The surface we looked at lay on PilT, a twitching motility protein from Bacillota. It consisted of one face of a helix, flanked by loops and nearby strands, with an oily middle and polar, charged edges. The binder was a helical minibinder of 89 residues. Nothing here was made or tested in a laboratory, so every structure and every effect on binding is a prediction.

The target: MIKLIIGNEGTGKTKRLLDAANNAVADAKGHIVYLDKSGRHMFEINNKVRLIDVSEFGFHTSDEFFGFVNGIISQDRDIEQFYFDSFKKLANIEVSDLDVILKKFDEISSKYNISFFIAMSAEEKDIPDCYKDQIIR

The starting binder: MEELIAEIKRLFDEAVELVSRITAEIRKKGADREIIYAVETLNALVHGAIEGLKPKEDPEESYRLLREYRSQMIRNIRELRRILRRLQQ

Predicted complex (target, then binder):
Amino acid sequence: MIKLIIGNEGTGKTKRLLDAANNAVADAKGHIVYLDKSGRHMFEINNKVRLIDVSEFGFHTSDEFFGFVNGIISQDRDIEQFYFDSFKKLANIEVSDLDVILKKFDEISSKYNISFFIAMSAEEKDIPDCYKDQIIR
Amino acid sequence: MEELIAEIKRLFDEAVELVSRITAEIRKKGADREIIYAVETLNALVHGAIEGLKPKEDPEESYRLLREYRSQMIRNIRELRRILRRLQQ
Repeated sequence: MIKLIIGNEGTGKTKRLLDAANNAVADAKGHIVYLDKSGRHMFEINNKVRLIDVSEFGFHTSDEFFGFVNGIISQDRDIEQFYFDSFKKLANIEVSDLDVILKKFDEISSKYNISFFIAMSAEEKDIPDCYKDQIIR
Repeated sequence: MEELIAEIKRLFDEAVELVSRITAEIRKKGADREIIYAVETLNALVHGAIEGLKPKEDPEESYRLLREYRSQMIRNIRELRRILRRLQQ
């Protein structure tokens, strides 16, 4: 499944995402991965969560980003939850690209039984209609 | 352009071979979780770059991106070699 945390910059999306990942540790049966571009959350995240810090490198296209994520998942079949902070910046996309990229992640979610939690600066109107029910309030 | 893509693919093949050798060493001797994660991240980076080799509409942007991928691949191979050497001690 895909869950979305959206809003304008500075509305607490990162804190909500970190809290969700940290709270998942107690009941998790598999691995939890948190992908972060900021490089600032090492001390805010539970050490049982795998933090992947990409602040020193970027993804130049959404294809590169998707290939990276798929590569991580292919090597760790025990991943159950994957968290993306600043998703539009990570994937190097605009909101007009969401229909295509969310479908790609939805397919991976079904294939590998992984839950994706996605935080990004967006308004509800920017989210494809088929994913609006996945927005977390 | 074609020569640069061919070079990147050769570097990718080298990276994949290094990951295979590192994986064999880890399987034989074990390794810290941090080393395992570093290798997995490096492997995912080189696979991501290969997916990003798809042509772009602007030739200047395509050339600049390919040069970046080559540089990234070289850096990742250097790190994979460093990991392999430490595991073989």

The binder's second helix made most of the contacts. Its Ala44 and Leu45 lay against a hydrophobic patch around target Phe68, while its Tyr37, Glu40, Thr41 and Asn43 met target Arg50 and Gln75. Its third helix reached target His60 and Glu64. A script chose the edits, and each design was compared with the best so far, which I'll call the reference. At first, that was the starting binder.

## Design 1: Ala44Leu + Gln72Arg

With Ala44Leu + Gln72Arg, predicted affinity fell sharply. Binder Ala44 had nestled against target Phe68, Gly71 and Ile72, whereas binder Gln72 had only grazed target His60 and Glu64. The edited binder had no reliable placement on the target. Crowding by leucine was a plausible cause, but the paired edits left that open.

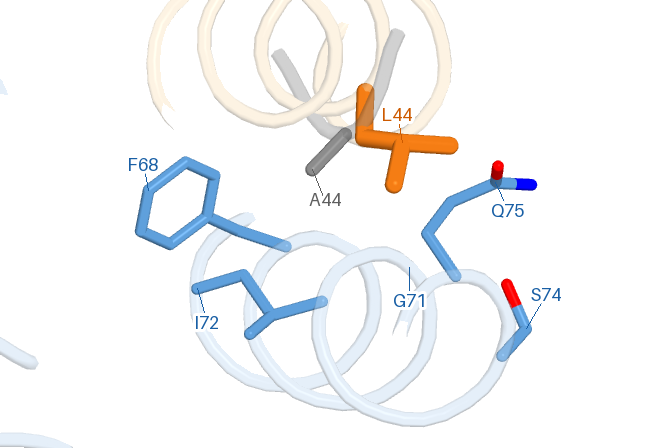
Ala44Leu near target Phe68, Gly71 and Ile72, with the old side chain in gray, the new one in orange and target residues in blue. Dashes in these pictures mark polar contacts in a single prediction; a bond that most other predictions lack is treated as absent in the text.

## Design 2: Ala44Ile

Ala44Ile alone was predicted to be severely damaging, and again no dependable complex emerged. Isoleucine is hydrophobic, like the patch it faced, but bulky and branched near the backbone. Taken with the leucine design, this suggested that the helices lay too close for much more than alanine's methyl group.

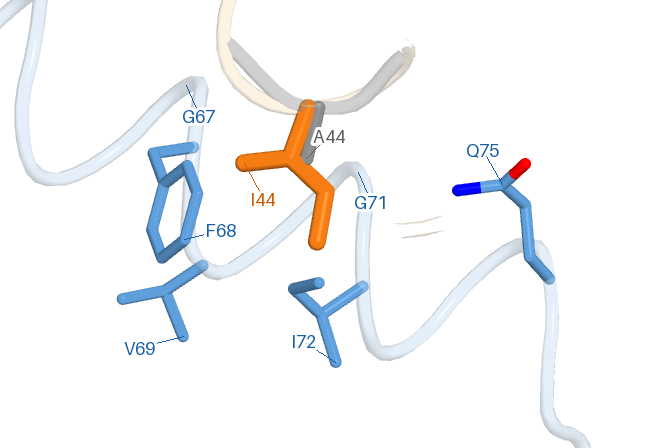
Ala44Ile laid onto the earlier pose, beside target Phe68, Gly71 and Ile72.

## Design 3: Tyr37Asp

Tyr37Asp was predicted to bind far worse. The tyrosine had rested against target Arg50 and hydrogen-bonded to it through its own backbone. You might expect an acid to suit an arginine, yet the binder's position became uncertain. The broad ring probably offered something that a short, charged side chain could not.

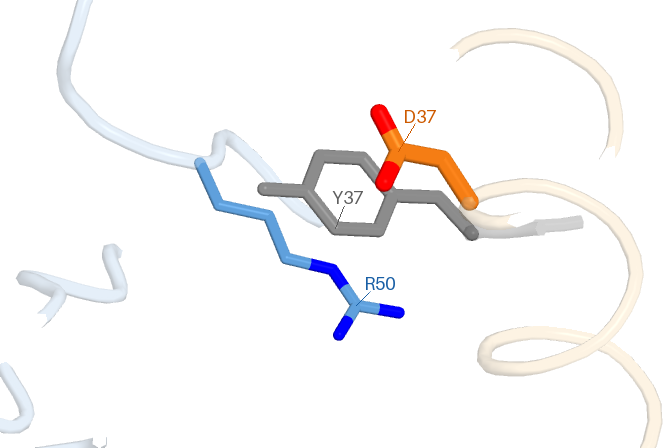
Tyr37Asp laid onto the earlier pose, next to target Arg50.

## Design 4: Gly48His

Predicted affinity was much lower with Gly48His. The glycine had only brushed target Glu64, Gly67 and Phe68, and the histidine version found no settled orientation. Sparse contact need not mean spare room: having no side chain may have been what let the binder approach so closely.

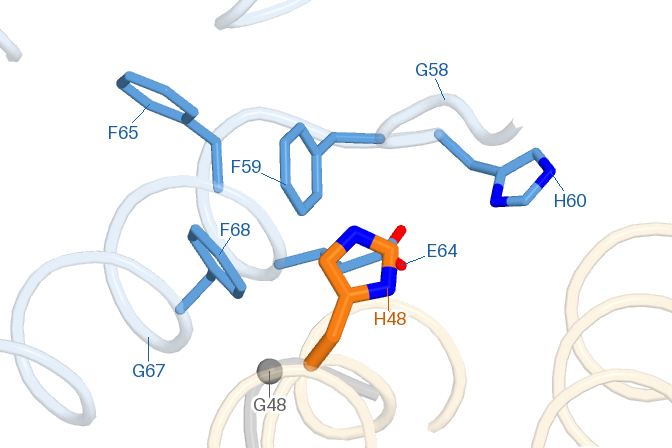
Gly48His laid onto the earlier pose, among target residues including Glu64, Gly67 and Phe68.

## Design 5: Glu40Pro + Glu51Phe

The pair Glu40Pro + Glu51Phe was predicted to be deleterious. Binder Phe51 extended the old contact with target Gly67 to Phe66 and Asn70. Pro40, however, gave up glutamate's salt bridge to target Arg50 and its backbone hydrogen bond to Gln75. Binder Tyr37 and Thr41 also lost their hydrogen bonds to Arg50, although binder Asn43 gained bonds to target Ser74 and the Gly71 backbone. The losses apparently outweighed the gains, though neither edit was isolated.

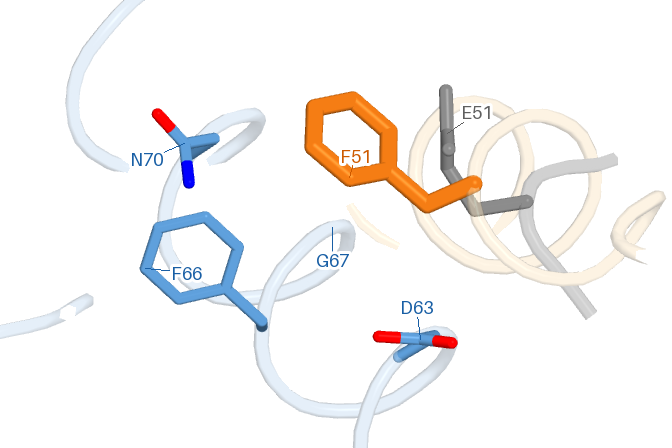
Glu51Phe with target Asp63, Phe66, Gly67 and Asn70.

## Design 6: Gly52Gln

Gly52Gln brought a steep fall in predicted affinity. This glycine, a helical turn beyond binder Gly48, had been in faint contact with target Thr61 and Glu64. With glutamine there, the complex could not be modelled with confidence, perhaps because this end of the helix also lacked room.

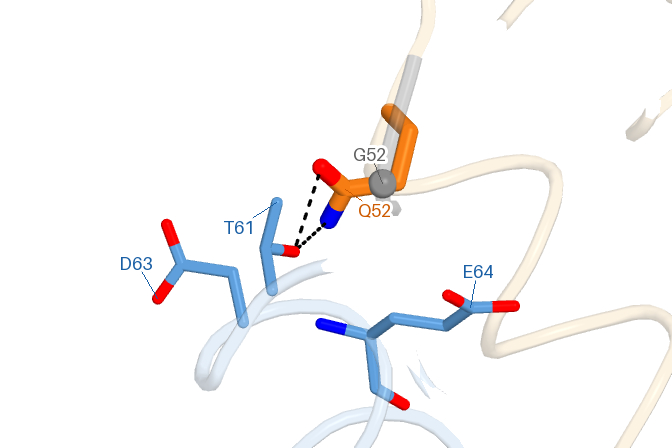
Gly52Gln near target Thr61, Asp63 and Glu64.

## Design 7: Glu40Leu + Ala49Asn

Together, Glu40Leu + Ala49Asn were predicted to be highly damaging, leaving no trustworthy binding arrangement. Leucine could not reproduce the salt bridge to target Arg50, and asparagine added bulk where alanine had skimmed target Glu64. Either edit could have been responsible.

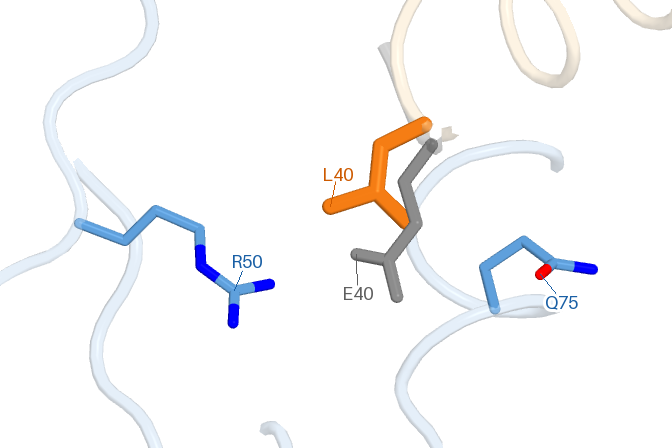
Glu40Leu beside target Arg50 and Gln75.

## Design 8: Arg33Asn

With Arg33Asn, the binder was predicted to bind much worse, and its placement was unresolved. The arginine, early in the second helix, had made only glancing contact with target His31. That contact did not explain so large an effect.

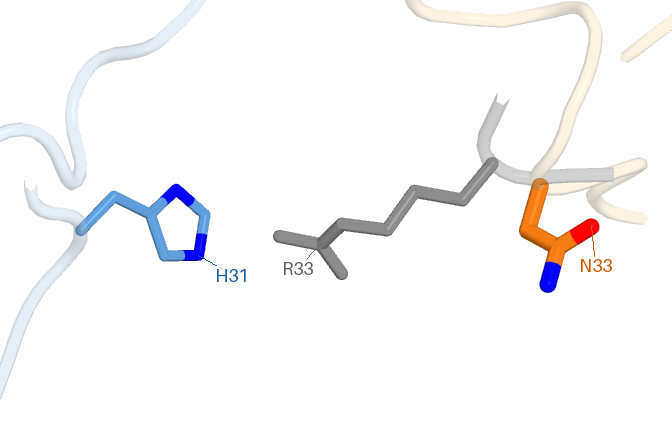
Arg33Asn laid onto the earlier pose, near target His31.

## Design 9: Tyr69Leu

Tyr69Leu was predicted to be strongly deleterious. From the third helix, the tyrosine had leaned on target His60 and Glu64 and hydrogen-bonded to the latter. Leucine has neither the ring nor the hydroxyl, and losing them may explain why no convincing complex remained.

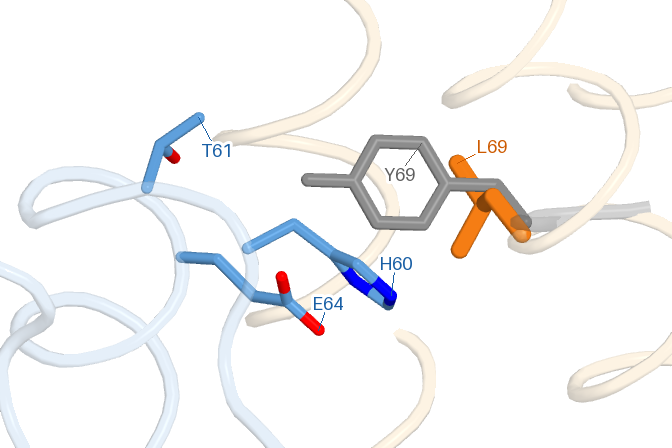
Tyr69Leu laid onto the earlier pose, with target His60, Thr61 and Glu64.

## Design 10: Glu40Asp

For Glu40Asp, predicted affinity was lower. Aspartate kept the charge but was one carbon shorter, and it scarcely reached target Arg50 and Gln75. The salt bridge disappeared, as did the hydrogen bonds to Gln75 from binder positions 40 and 43, and the one from the binder's Tyr37 backbone to Arg50. Reach seemed to matter along with charge.

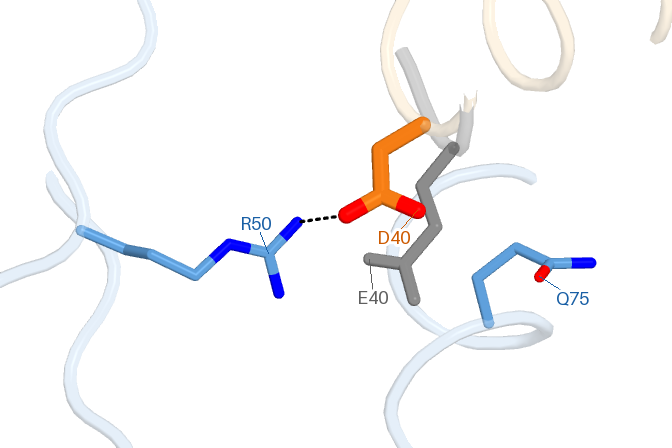
Glu40Asp with target Arg50 and Gln75.

## Design 11: Glu68Pro

Glu68Pro was predicted to be neutral. Binder Glu68, in the third helix, had touched target His60, and proline did the same. Proline often disrupts helices, but this contact survived and apparently needed no negative charge. The starting binder remained the reference.

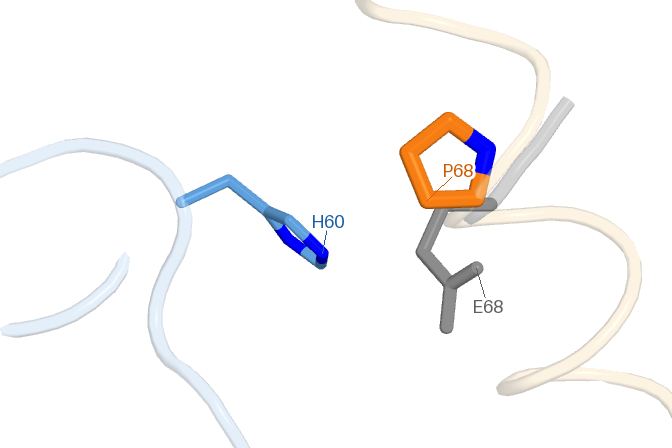
Glu68Pro next to target His60.

## Design 12: Glu40Met + Leu65Ala

Predicted affinity dropped a long way with Glu40Met + Leu65Ala, and the binder had no clear position. Methionine offered length but no charge for target Arg50, while alanine trimmed a third-helix side chain that had rested on target His60. Their separate costs were unknown.

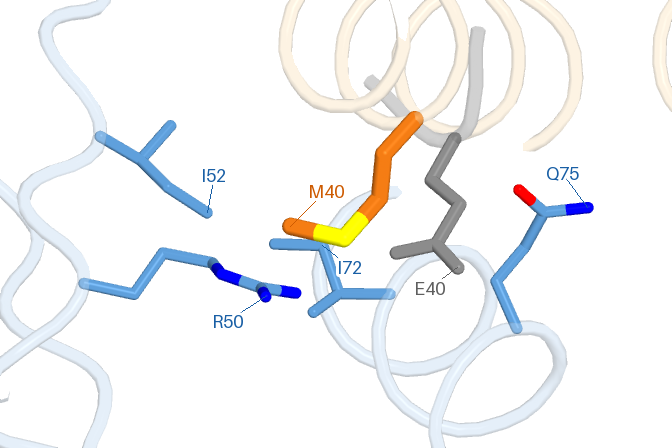
Glu40Met among target Arg50, Ile52, Ile72 and Gln75.

## Design 13: Glu51Asp

Glu51Asp was predicted to be advantageous. Like the glutamate, aspartate sat against target Gly67, and binder Lys54 now packed against target Asp63, its existing salt-bridge partner. The shorter acid may have let this end of the interface settle more closely. The edit was carried forward, and this design became the reference.

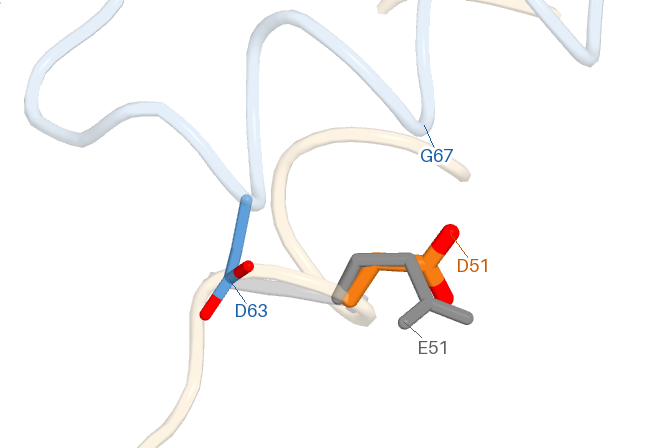
Glu51Asp near target Asp63 and Gly67.

## Design 14: Arg33Tyr

Arg33Tyr was predicted to bind far worse than the new reference. As with asparagine, a light touch on target His31 gave way to an undetermined pose. Both replacements removed a long, positive side chain, which may have mattered, but the contacts did not show why.

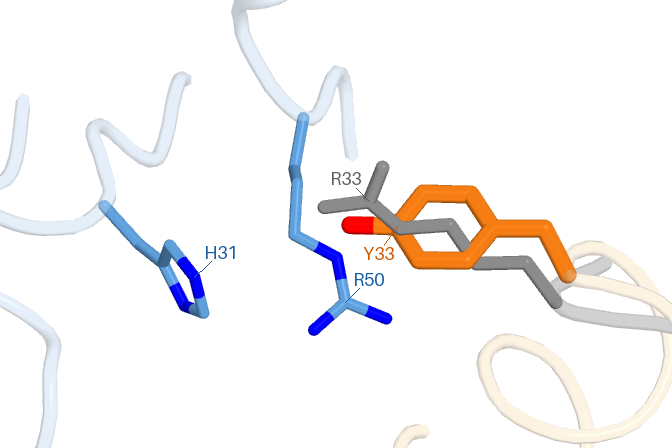
Arg33Tyr with target His31 and Arg50.

## Design 15: Tyr37Gln

With Tyr37Gln, predicted affinity was far lower, and no credible complex was obtained. Glutamine is longer than aspartate and uncharged, yet neither substituted for tyrosine. Since both retained the backbone group that had bonded to target Arg50, the missing ring was the likelier explanation.

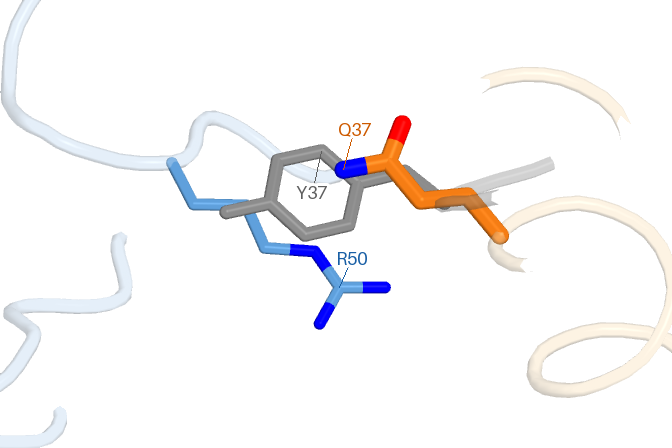
Tyr37Gln beside target Arg50.

## Design 16: Glu40Lys

Glu40Lys was predicted to be very damaging, with no well-defined fit to the target. It put a positive charge where glutamate had paired with target Arg50. Exchanging attraction for repulsion was the natural reading, consistent with the other replacements that had given up this salt bridge.

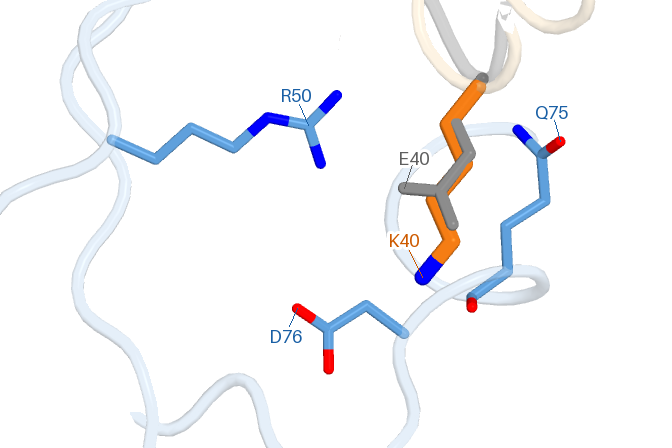
Glu40Lys laid onto the earlier pose, near target Arg50, Gln75 and Asp76.

## Design 17: Glu40Asp + Leu45Phe

Predicted affinity fell with Glu40Asp + Leu45Phe. Phenylalanine kept leucine's contacts with target Phe57, Phe59 and Phe68 and also reached Val54. Aspartate still touched target Gln75 but lost the Arg50 salt bridge, and binder Asn43 let go of Gln75. Glu40Asp alone had been predicted to be damaging earlier, so it could account for the decline, leaving the value of Leu45Phe uncertain.

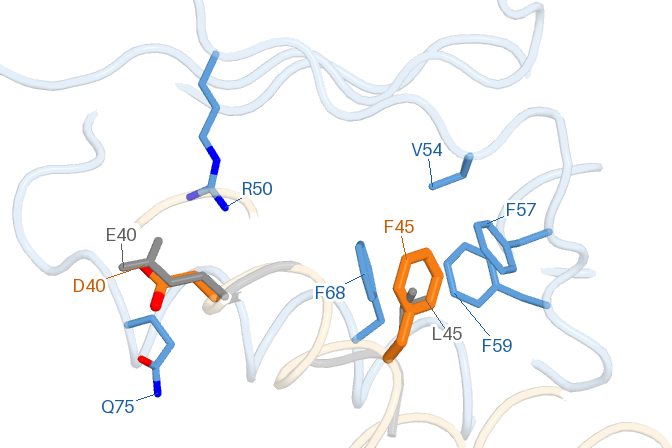
Leu45Phe + Glu40Asp with target Arg50, Val54, Phe57, Phe59, Phe68 and Gln75.

## Design 18: Ala38Pro + Leu53Phe

With Ala38Pro + Leu53Phe, predicted affinity rose greatly. Neither position, one in the second helix and one in the following loop, touched the target consistently before or after. Instead, Phe12 in the binder's first helix came to lie on target Gly71, Ser74 and Gln75, while binder Lys54 left target Asp63 and binder Leu65 left target His60. The edits may have changed how the binder's helices sat, though neither could be credited individually. Both were kept.

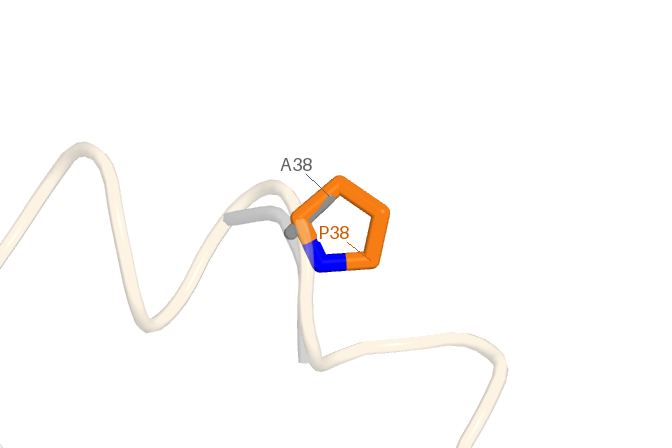
Ala38Pro, with no target residue close enough to be drawn.

## The final design

The best design overall carried Ala38Pro + Glu51Asp + Leu53Phe. It was predicted to bind far better than the starting binder, with a confidently modelled interface.

Its sequence: MEELIAEIKRLFDEAVELVSRITAEIRKKGADREIIYPVETLNALVHGAIDGFKPKEDPEESYRLLREYRSQMIRNIRELRRILRRLQQ

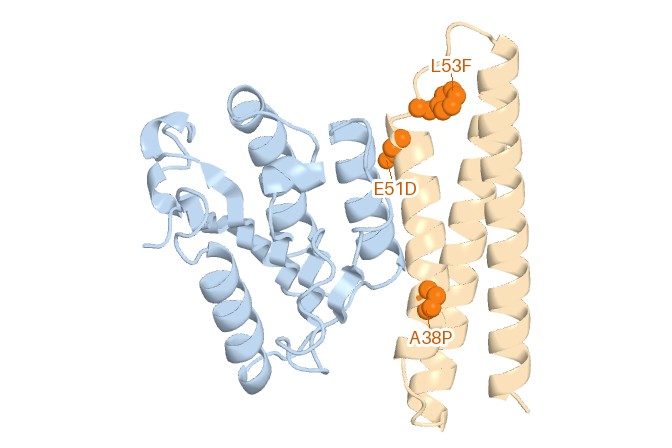
The whole final complex, with the target in pale blue, the binder in pale orange and the side chains that differed from the start as orange spheres.

So what did this target want? At the centre, the predictions favored a close hydrophobic fit, with a small Ala44 on the binder against target Phe68, Gly71 and Ile72, and binder Leu45 against target Phe57, Phe59 and Phe68. At the polar edge, they favored an aromatic ring at binder position 37 and a full-length glutamate at 40, both facing target Arg50, with binder Asn43 hydrogen-bonded to target Gln75. Opposite target Gly67, they preferred aspartate to glutamate at binder position 51.

The final model also drew on the binder's first helix, with Phe12, Val16 and Val19 covering the area around target Ser74 and Gln75, and Arg27 paired with target Asp78, although none of these was edited. Binder Arg33 formed a salt bridge with target Asp76 despite lying near the like-charged Arg50, a possible clue to its sensitivity.

The predictions argued against adding bulk at binder positions 44, 48 and 52, against shortening Glu40 or reversing its charge, and against the replacements tried for Arg33, Tyr37 and Tyr69. They favored preserving that close-fitting helical face and its partners for target Arg50, while leaving room for edits away from the contact surface.